# Nanobody replacements against a Pseudoalteromonas thioester dehydrase

Target, a thioester dehydrase from Pseudoalteromonas: MKKLIKTQPDLLTYEKIDHSYTLSLLVPHDLDYFKGHFTDGPILAGVVQLDWAVAAICKYYNVQQPVKNVEVLKFQVVITPGIKIELLLQQKAENKYTFSYHSAKGQHASGRIIFDSLINE

Starting nanobody, numbered sequentially along its chain: QLQLVESGGGLVQPGGSLRLSCEASGSDISAYLMAWYRQAPGKQRELVAWILPSGVTLYADSVKGRFTISRDNAKNTVYLQMNSLRPEDTAIYYCAAIELYNSLDGAHWGKGTPVTVSS

This is the structural model for those sequences.
């Protein structure tokens, strides 16, 4: 069985403006998520895009609570190895965040992540 | 070709515990969203829990605090630890591997393992 070692995009830079973060990412050709495919044109799975967005929200907003729900997931334009992509993170409420991926080709994906509330009874 | 085989179901008394296993073959599950669904007689299939490649989890409200999903990528296996079982947990439990692009067409399903919670 293979373990995953190369699983993260390369962070080129980031910028914080108000309640938003914009991460400029490079999608490396050598991600382990691309290995073992039969086709000549591997694409980044939507699950990985979701996983990267959740990790980034937790890191930049210091979220410790578990994910409660994921809503309004859209996967519109495929992400391929080697592209530069921007990940926009926004805080909409104490426990609610949105993410979207963009490049020169337009919007690739978007969604809303809801975490457990600190005052959840 | 990815195949999923569930095991560990059975008959248990209310308040008891079971551990379901889902062993994958033909492909590596490490890049999949792995999930457990269940279907009681006469009801629609419902999500119980899922786990992302990173280990981040989500649970249905009805099982939160009682069930734990986990994955062991070295064994290509996903588990569902079910504690404090109730009669309402009686169902056929299905393992799924999901890619999200084609949420319906992209899912790989096991054949299911029955769980009965009864006095």
């Amino acid at each position: 069985m293979k373990k995953l070692i190369k699983t993260q995009p390369d962070l080129l830079t980031y910028e914080k403006i108000d309640h938003s973060y914009t991460l400029s990412l490079l999608v490396p050709h050598d991600l382990d998520y691309f290995k073992g495919h039969f086709t000549d044109g591997p694409i980044l799975a939507g699950v990985v895009q979701l996983d990267w967005a959740v990790a980034a929200i937790c890191k930049y907003y210091n979220v410790q609570q578990p994910v409660k729900n994921v809503e309004v997931l859209k996967f519109q334009v495929v992400i391929t190895p080697g592209i530069k992509i921007e990940l926009l993170l926004q805080q909409k409420a104490e426990n609610k965040y949105t993410f979207s991926y963009h490049s020169a080709k337009g919007q690739h994906a978007s969604g809303r992540i809801i975490f457990d509330s600190l005052i959840n009874e | 070709q990815l195949q999923l085989v569930e095991s560990g179901g059975g008959l248990v008394q209310p308040g008891g515990s079971l551990r379901l296993s889902c062993e994958a073959s033909g492909s590596d599950i490490s890049a999949y969203l792995m999930a457990w669904y269940r279907q009681a007689p006469g009801k629609q299939r419902e999500l119980v829990a899922w786990i992302l490649p990173s280990g981040v989890t989500l649970y249905a409200d009805s099982v939160k605090g009682r069930f734990t999903i986990s994955r062991d990528n070295a064994k290509n296996t996903v588990y569902l630890q079910m504690n404090s079982l109730r009669p309402e947990d009686t169902a056929i439990y299905y393992c799924a591997a999901i890619e999200l692009y084609n949420s319906l067409d992209g899912a790989h399903w096991g054949k299911g393992t029955p769980v009965t919670v009864s006095s």

All structures and binding changes described here are computed predictions, not measurements.

## The CDR1 and CDR3 loops

Q: Would the D28T+Y101G candidate outcompete the starting nanobody for the target?

A: Yes, it is predicted to, and it becomes the incumbent, the design that later replacements build on. In CDR1, D28 grazes target K2, while T28 has no steady partner. In CDR3, Y101 rests against target I43 and A45, while G101 only brushes G46 and F75. Elsewhere, binder W50 and L58 gain contact with target V67, and binder P53 with target D51. Removing the ring may let the binder settle closer, but neither replacement is tested alone.

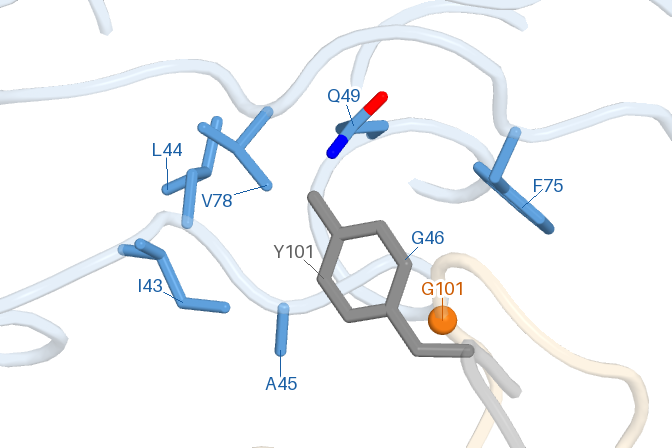
Y101G near target I43, A45, G46 and F75, with the old side chain gray, the new one orange and target residues blue. The close-ups each come from a single predicted structure, whose polar contacts are dashed; a bond that most other predictions lack is treated as absent in the text.

Q: Is it fair to say that S30D outperforms the incumbent?

A: Yes, modelled binding improves, and S30D is carried forward. Both serine and aspartate at this CDR1 position lie against target L4, while the binder's W50 loses target V67 and its P53 loses target D51. These contacts do not explain the gain.

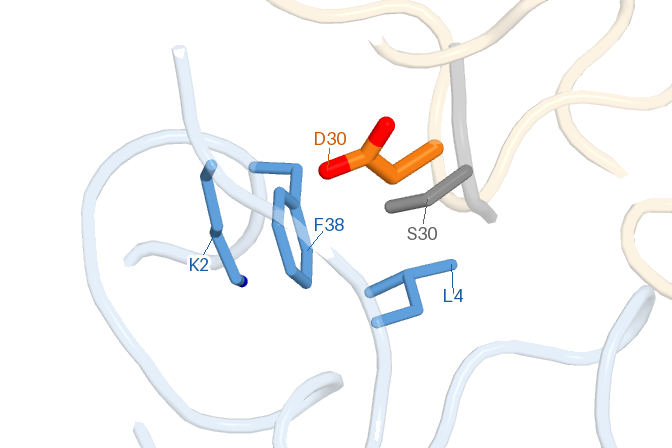
S30D beside target K2, L4 and F38.

Q: With a budget only for candidates that improve binding, does E99L qualify?

A: It doesn't: predicted binding falls sharply, and the incumbent stays. E99 in CDR3 has no steady target contact, yet with leucine there the binder cannot be placed reliably. No lost side-chain contact accounts for this, so an effect on loop shape is one possibility.

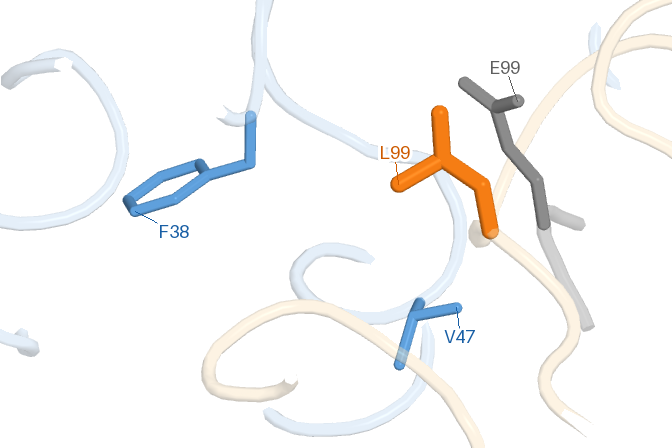
E99L laid onto the incumbent's pose, near target F38 and V47.

Q: What is the expected binding outcome of A31F+G101L?

A: Probably diminished binding, so neither is kept. Binder A31 skims target Y33, A45 and V47, whereas F31 presses on D32 and Y33. Binder L101 goes beyond glycine's light touch on target F75 to meet L50, L73 and F75, but its neighbour L100 loses target G46, V47 and F75. The added bulk may displace a well-seated leucine, though either replacement could contribute.

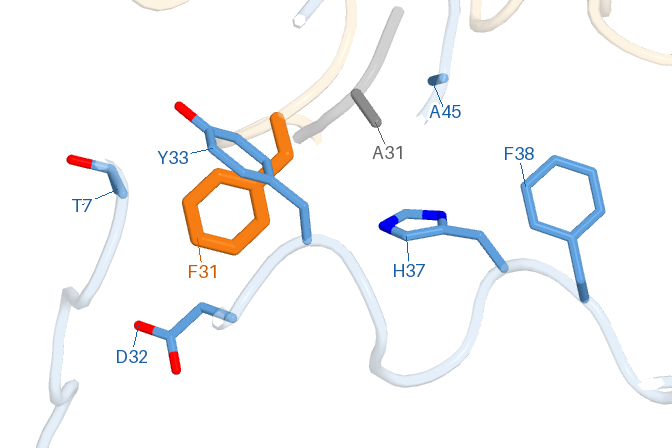
A31F among target D32, Y33, H37 and A45.

## CDR2 and the flanking loops

Q: If we introduce A31G+V56I, should we expect the binder to improve?

A: No, expect no meaningful change, and the incumbent stands. Like alanine, G31 makes only glancing contacts, now with target L4, Y33 and V47. In CDR2, I56 trades valine's contact with target V67 for V54 and A55. Binder T28 reaches target L4, D30 hydrogen-bonds to that leucine's backbone, and binder W50 regains target V67, while binder L58 loses target N69. The rearrangement brings no net predicted benefit.

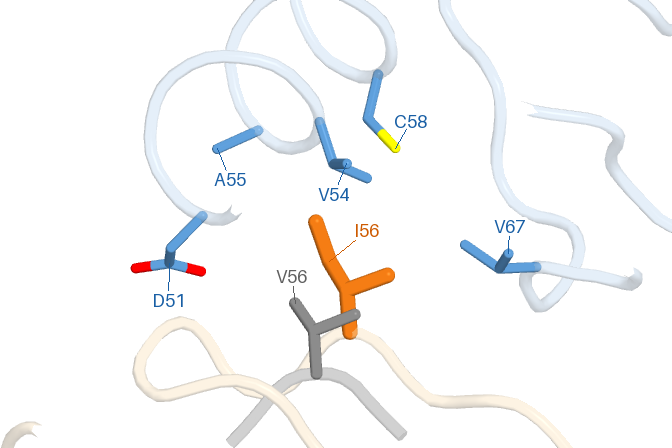
V56I with target V54, A55 and V67.

Q: Would L100E outcompete the incumbent for the target?

A: No, it is predicted to lose by a wide margin and is dropped. L100 in CDR3 nestles against target G46, V47 and F75, and the glutamate candidate finds no dependable binding position. Burying a negative charge against this nonpolar patch is probably costly.

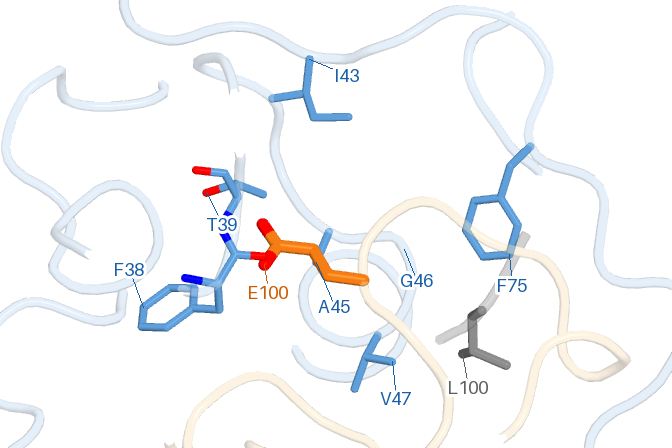
L100E laid onto the incumbent's pose, by target G46, V47 and F75.

Q: Can we say that S54H outperforms the incumbent?

A: No, it underperforms badly in the prediction, so serine stays. S54 in CDR2 hydrogen-bonds to target D51 through both backbone and side chain. With histidine, no convincing complex emerges. The ring is probably too large to preserve the close geometry that a small hydroxyl allows.

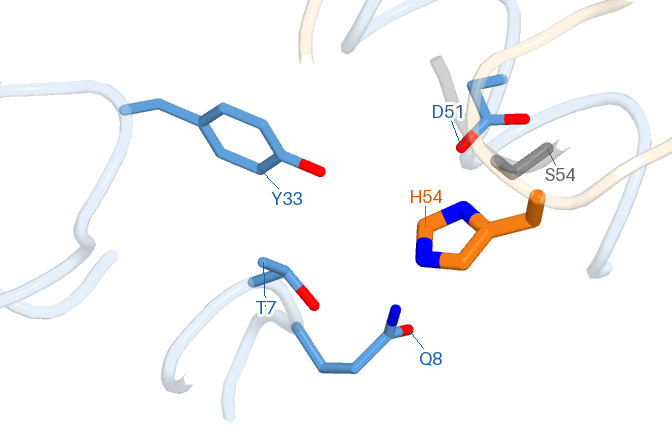
S54H near target T7, Q8, Y33 and D51.

## CDR3 and the target's loops

Q: If only improved binders earn a place, does N102P qualify?

A: It does: predicted binding goes up, and this candidate becomes the incumbent. N102 in CDR3 has no lasting contact, whereas P102 sits against target F75, Q76 and V78. Proline's nonpolar ring plausibly suits the phenylalanine and valine there, and its restricted backbone may steady the loop.

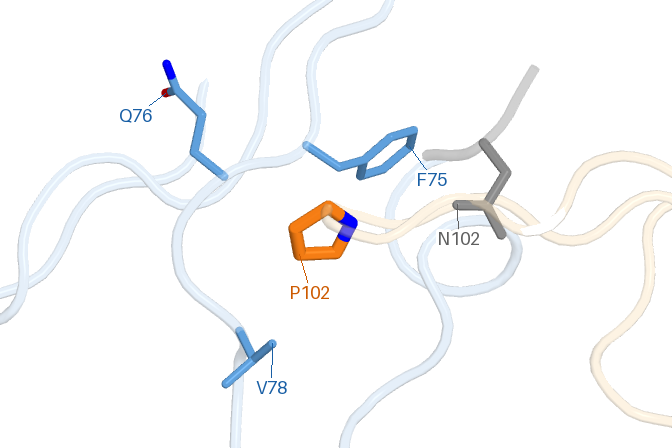
N102P with target F75, Q76 and V78, the earlier binder laid onto the candidate's pose.

Q: With P102 in place, what is the expected outcome of E99L?

A: Probably unchanged binding, so E99 is retained. Where glutamate has no steady partner, L99 meets target F38 and A45 and forms backbone hydrogen bonds with G46 and V47. Binder A31, Y32 and V56 gain target Y33, H37 and V67 respectively, while P102 loses target Q76. Only N102P separates this from the earlier E99L candidate, suggesting that proline helps the loop tolerate the leucine.

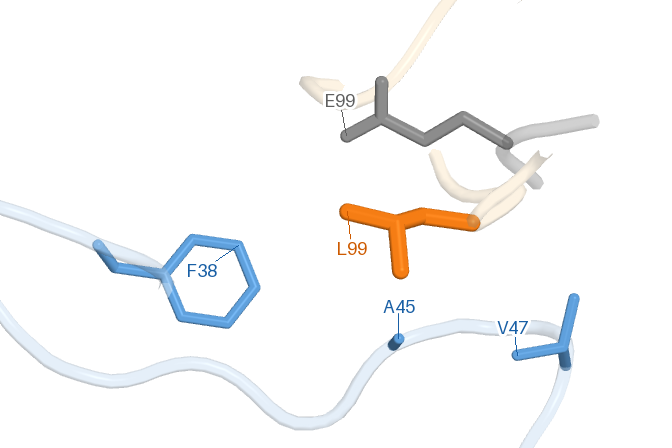
E99L beside target F38, A45 and V47.

## The target's helix and the neighbouring F75 patch

Q: Should we expect an improvement from introducing L52Y?

A: No, expect a steep decline, which leaves the incumbent in place. L52 in CDR2 lies against L50 and D51 on a target helix, and the tyrosine candidate cannot be positioned with confidence. A longer, rigid side chain with a polar tip may not fit where leucine does.

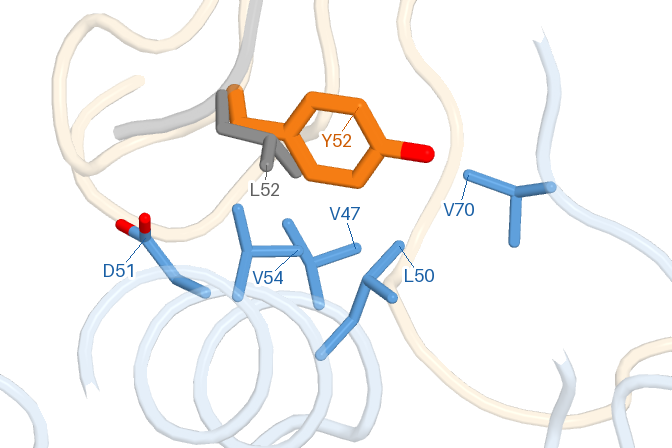
L52Y laid onto the incumbent's pose, near target L50, D51 and V54.

Q: Would G101D beat the incumbent in competition for the target?

A: No, it is predicted to fall far behind and is set aside. Binder G101 just grazes target F75, and aspartate leaves the complex without a reliable arrangement. A charge may be unwelcome beside this nonpolar surface, or the loop may need glycine's small size and backbone freedom.

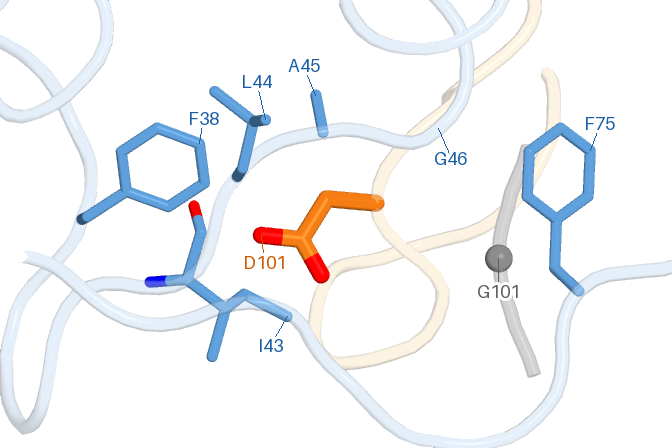
G101D laid onto the incumbent's pose, among target I43, A45, G46 and F75.

Q: Is it accurate to say that P102V outperforms the incumbent?

A: No, computed performance is on par, and proline stays. Binder V102 keeps proline's contacts with target F75, Q76 and V78 and adds V77. This suggests that compact nonpolar packing matters more here than proline's particular backbone.

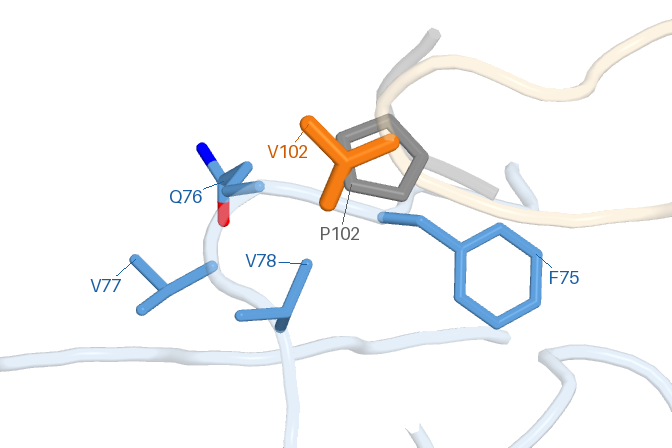
P102V against target F75, Q76, V77 and V78.

## Contacts across the three binding loops

Q: Does S27Y+P53H merit a budget reserved for better binders?

A: It doesn't: modelled binding drops heavily, and both are discarded. In CDR1, S27 brushes target H37, while Y27 has no steady contact. In CDR2, P53 fits against target Y33, V47 and D51, while H53 meets target L4 instead. Losing the proline's fit is a plausible cause, but the pair is not separated.

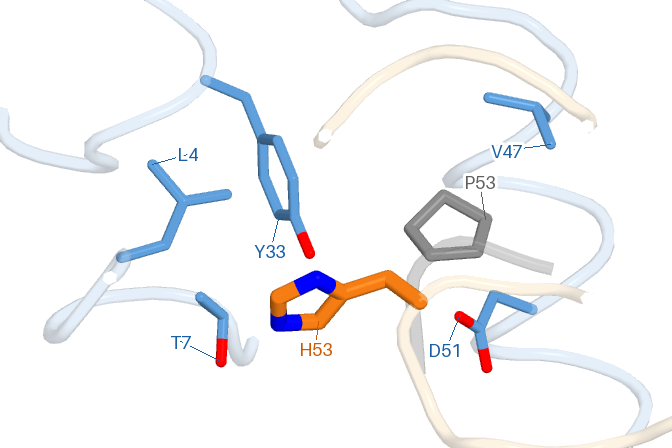
P53H with target L4, Y33, V47 and D51.

Q: What binding outcome should we expect from G101F?

A: Probably weaker binding, so glycine remains. Where G101 hardly reaches target F75, F101 contacts both F75 and V78 and makes a backbone hydrogen bond with target G46. Binder E99 gains a backbone bond to target V47. However, L100 loses its own bond to target G46, and P102 loses target F75 and Q76. As with leucine at 101, a large residue seems to gain contacts at its neighbours' expense.

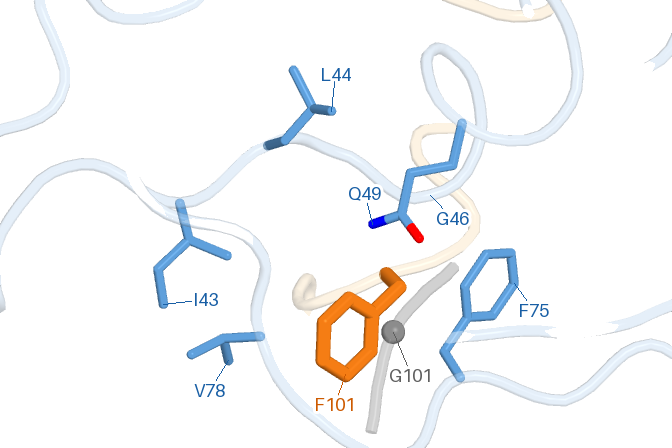
G101F near target G46, F75 and V78.

Q: If we introduce D30S+L104V, should the binder improve?

A: No, expect essentially the same binding, and the incumbent is kept. Binder residue 30 touches target L4 either way, and neither leucine nor valine at 104 in CDR3 has a steady partner. The contacts do not explain why undoing S30D carries no apparent cost here; L104V or the presence of P102 could play a part.

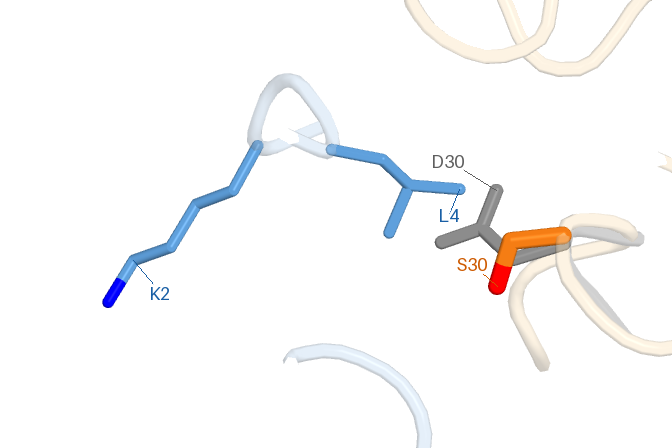
D30S beside target K2 and L4.

Q: Would L33T+L58I outcompete the incumbent?

A: No, it is predicted to lose heavily, and neither is adopted. L33 in CDR1 leans on target V47, and L58 in CDR2 spans target V67, K68 and N69. The candidate yields no trustworthy pose. Threonine is shorter and more polar than leucine, and isoleucine branches closer to the backbone, so either could disturb the fit.

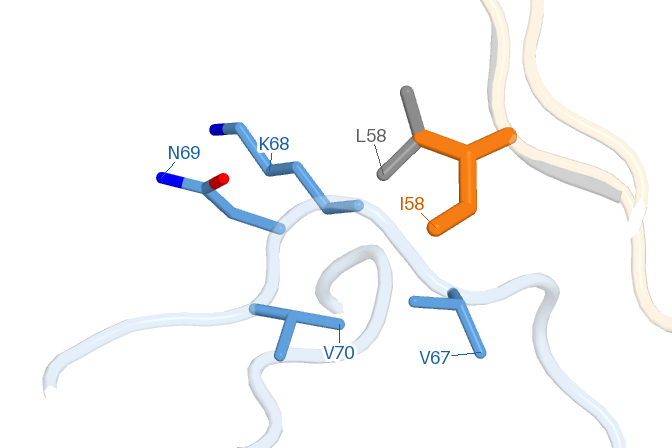
L58I laid onto the incumbent's pose, along target V67, K68, N69 and V70.

## What this target wants from a binder

The best design carries D28T+S30D+Y101G+N102P and is predicted to bind far better than the start, with a confidently modelled interface.

Its sequence: QLQLVESGGGLVQPGGSLRLSCEASGSTIDAYLMAWYRQAPGKQRELVAWILPSGVTLYADSVKGRFTISRDNAKNTVYLQMNSLRPEDTAIYYCAAIELGPSLDGAHWGKGTPVTVSS

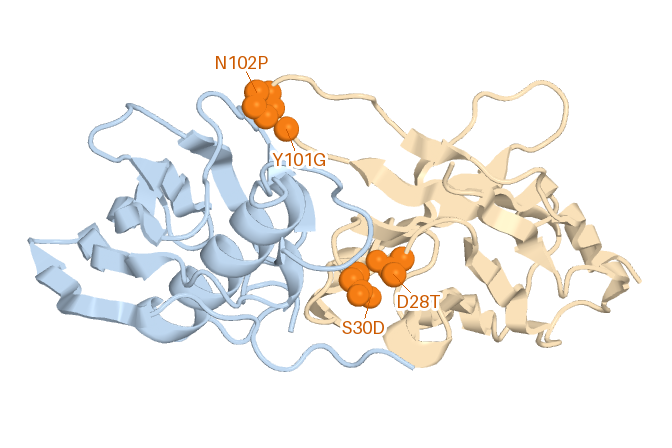
The whole final complex, with the target pale blue, the binder pale orange and side chains that differ from the start as orange spheres.

In CDR3, the predictions favor leucine at 100 against target G46, V47 and F75, glycine at 101, and a compact nonpolar residue, proline or valine, at 102 against target F75, Q76 and V78. In CDR2, they favor a close fit around target D51: leucine at 52, a small hydrogen-bonding serine at 54 and, on paired evidence only, proline at 53.

Binder L33 and L58 also look worth keeping, although they are only changed together. Binder W50 against target V67 and V70, and the salt bridge from binder K64 to target D116, are part of the modelled interface but go untested. The preference for aspartate at binder position 30 is less certain.

The predictions disfavor negative charge at binder positions 100 and 101, rings at 52 and 54, and bulk at 101. They favor preserving the fit of neighbouring residues over simply adding contacts.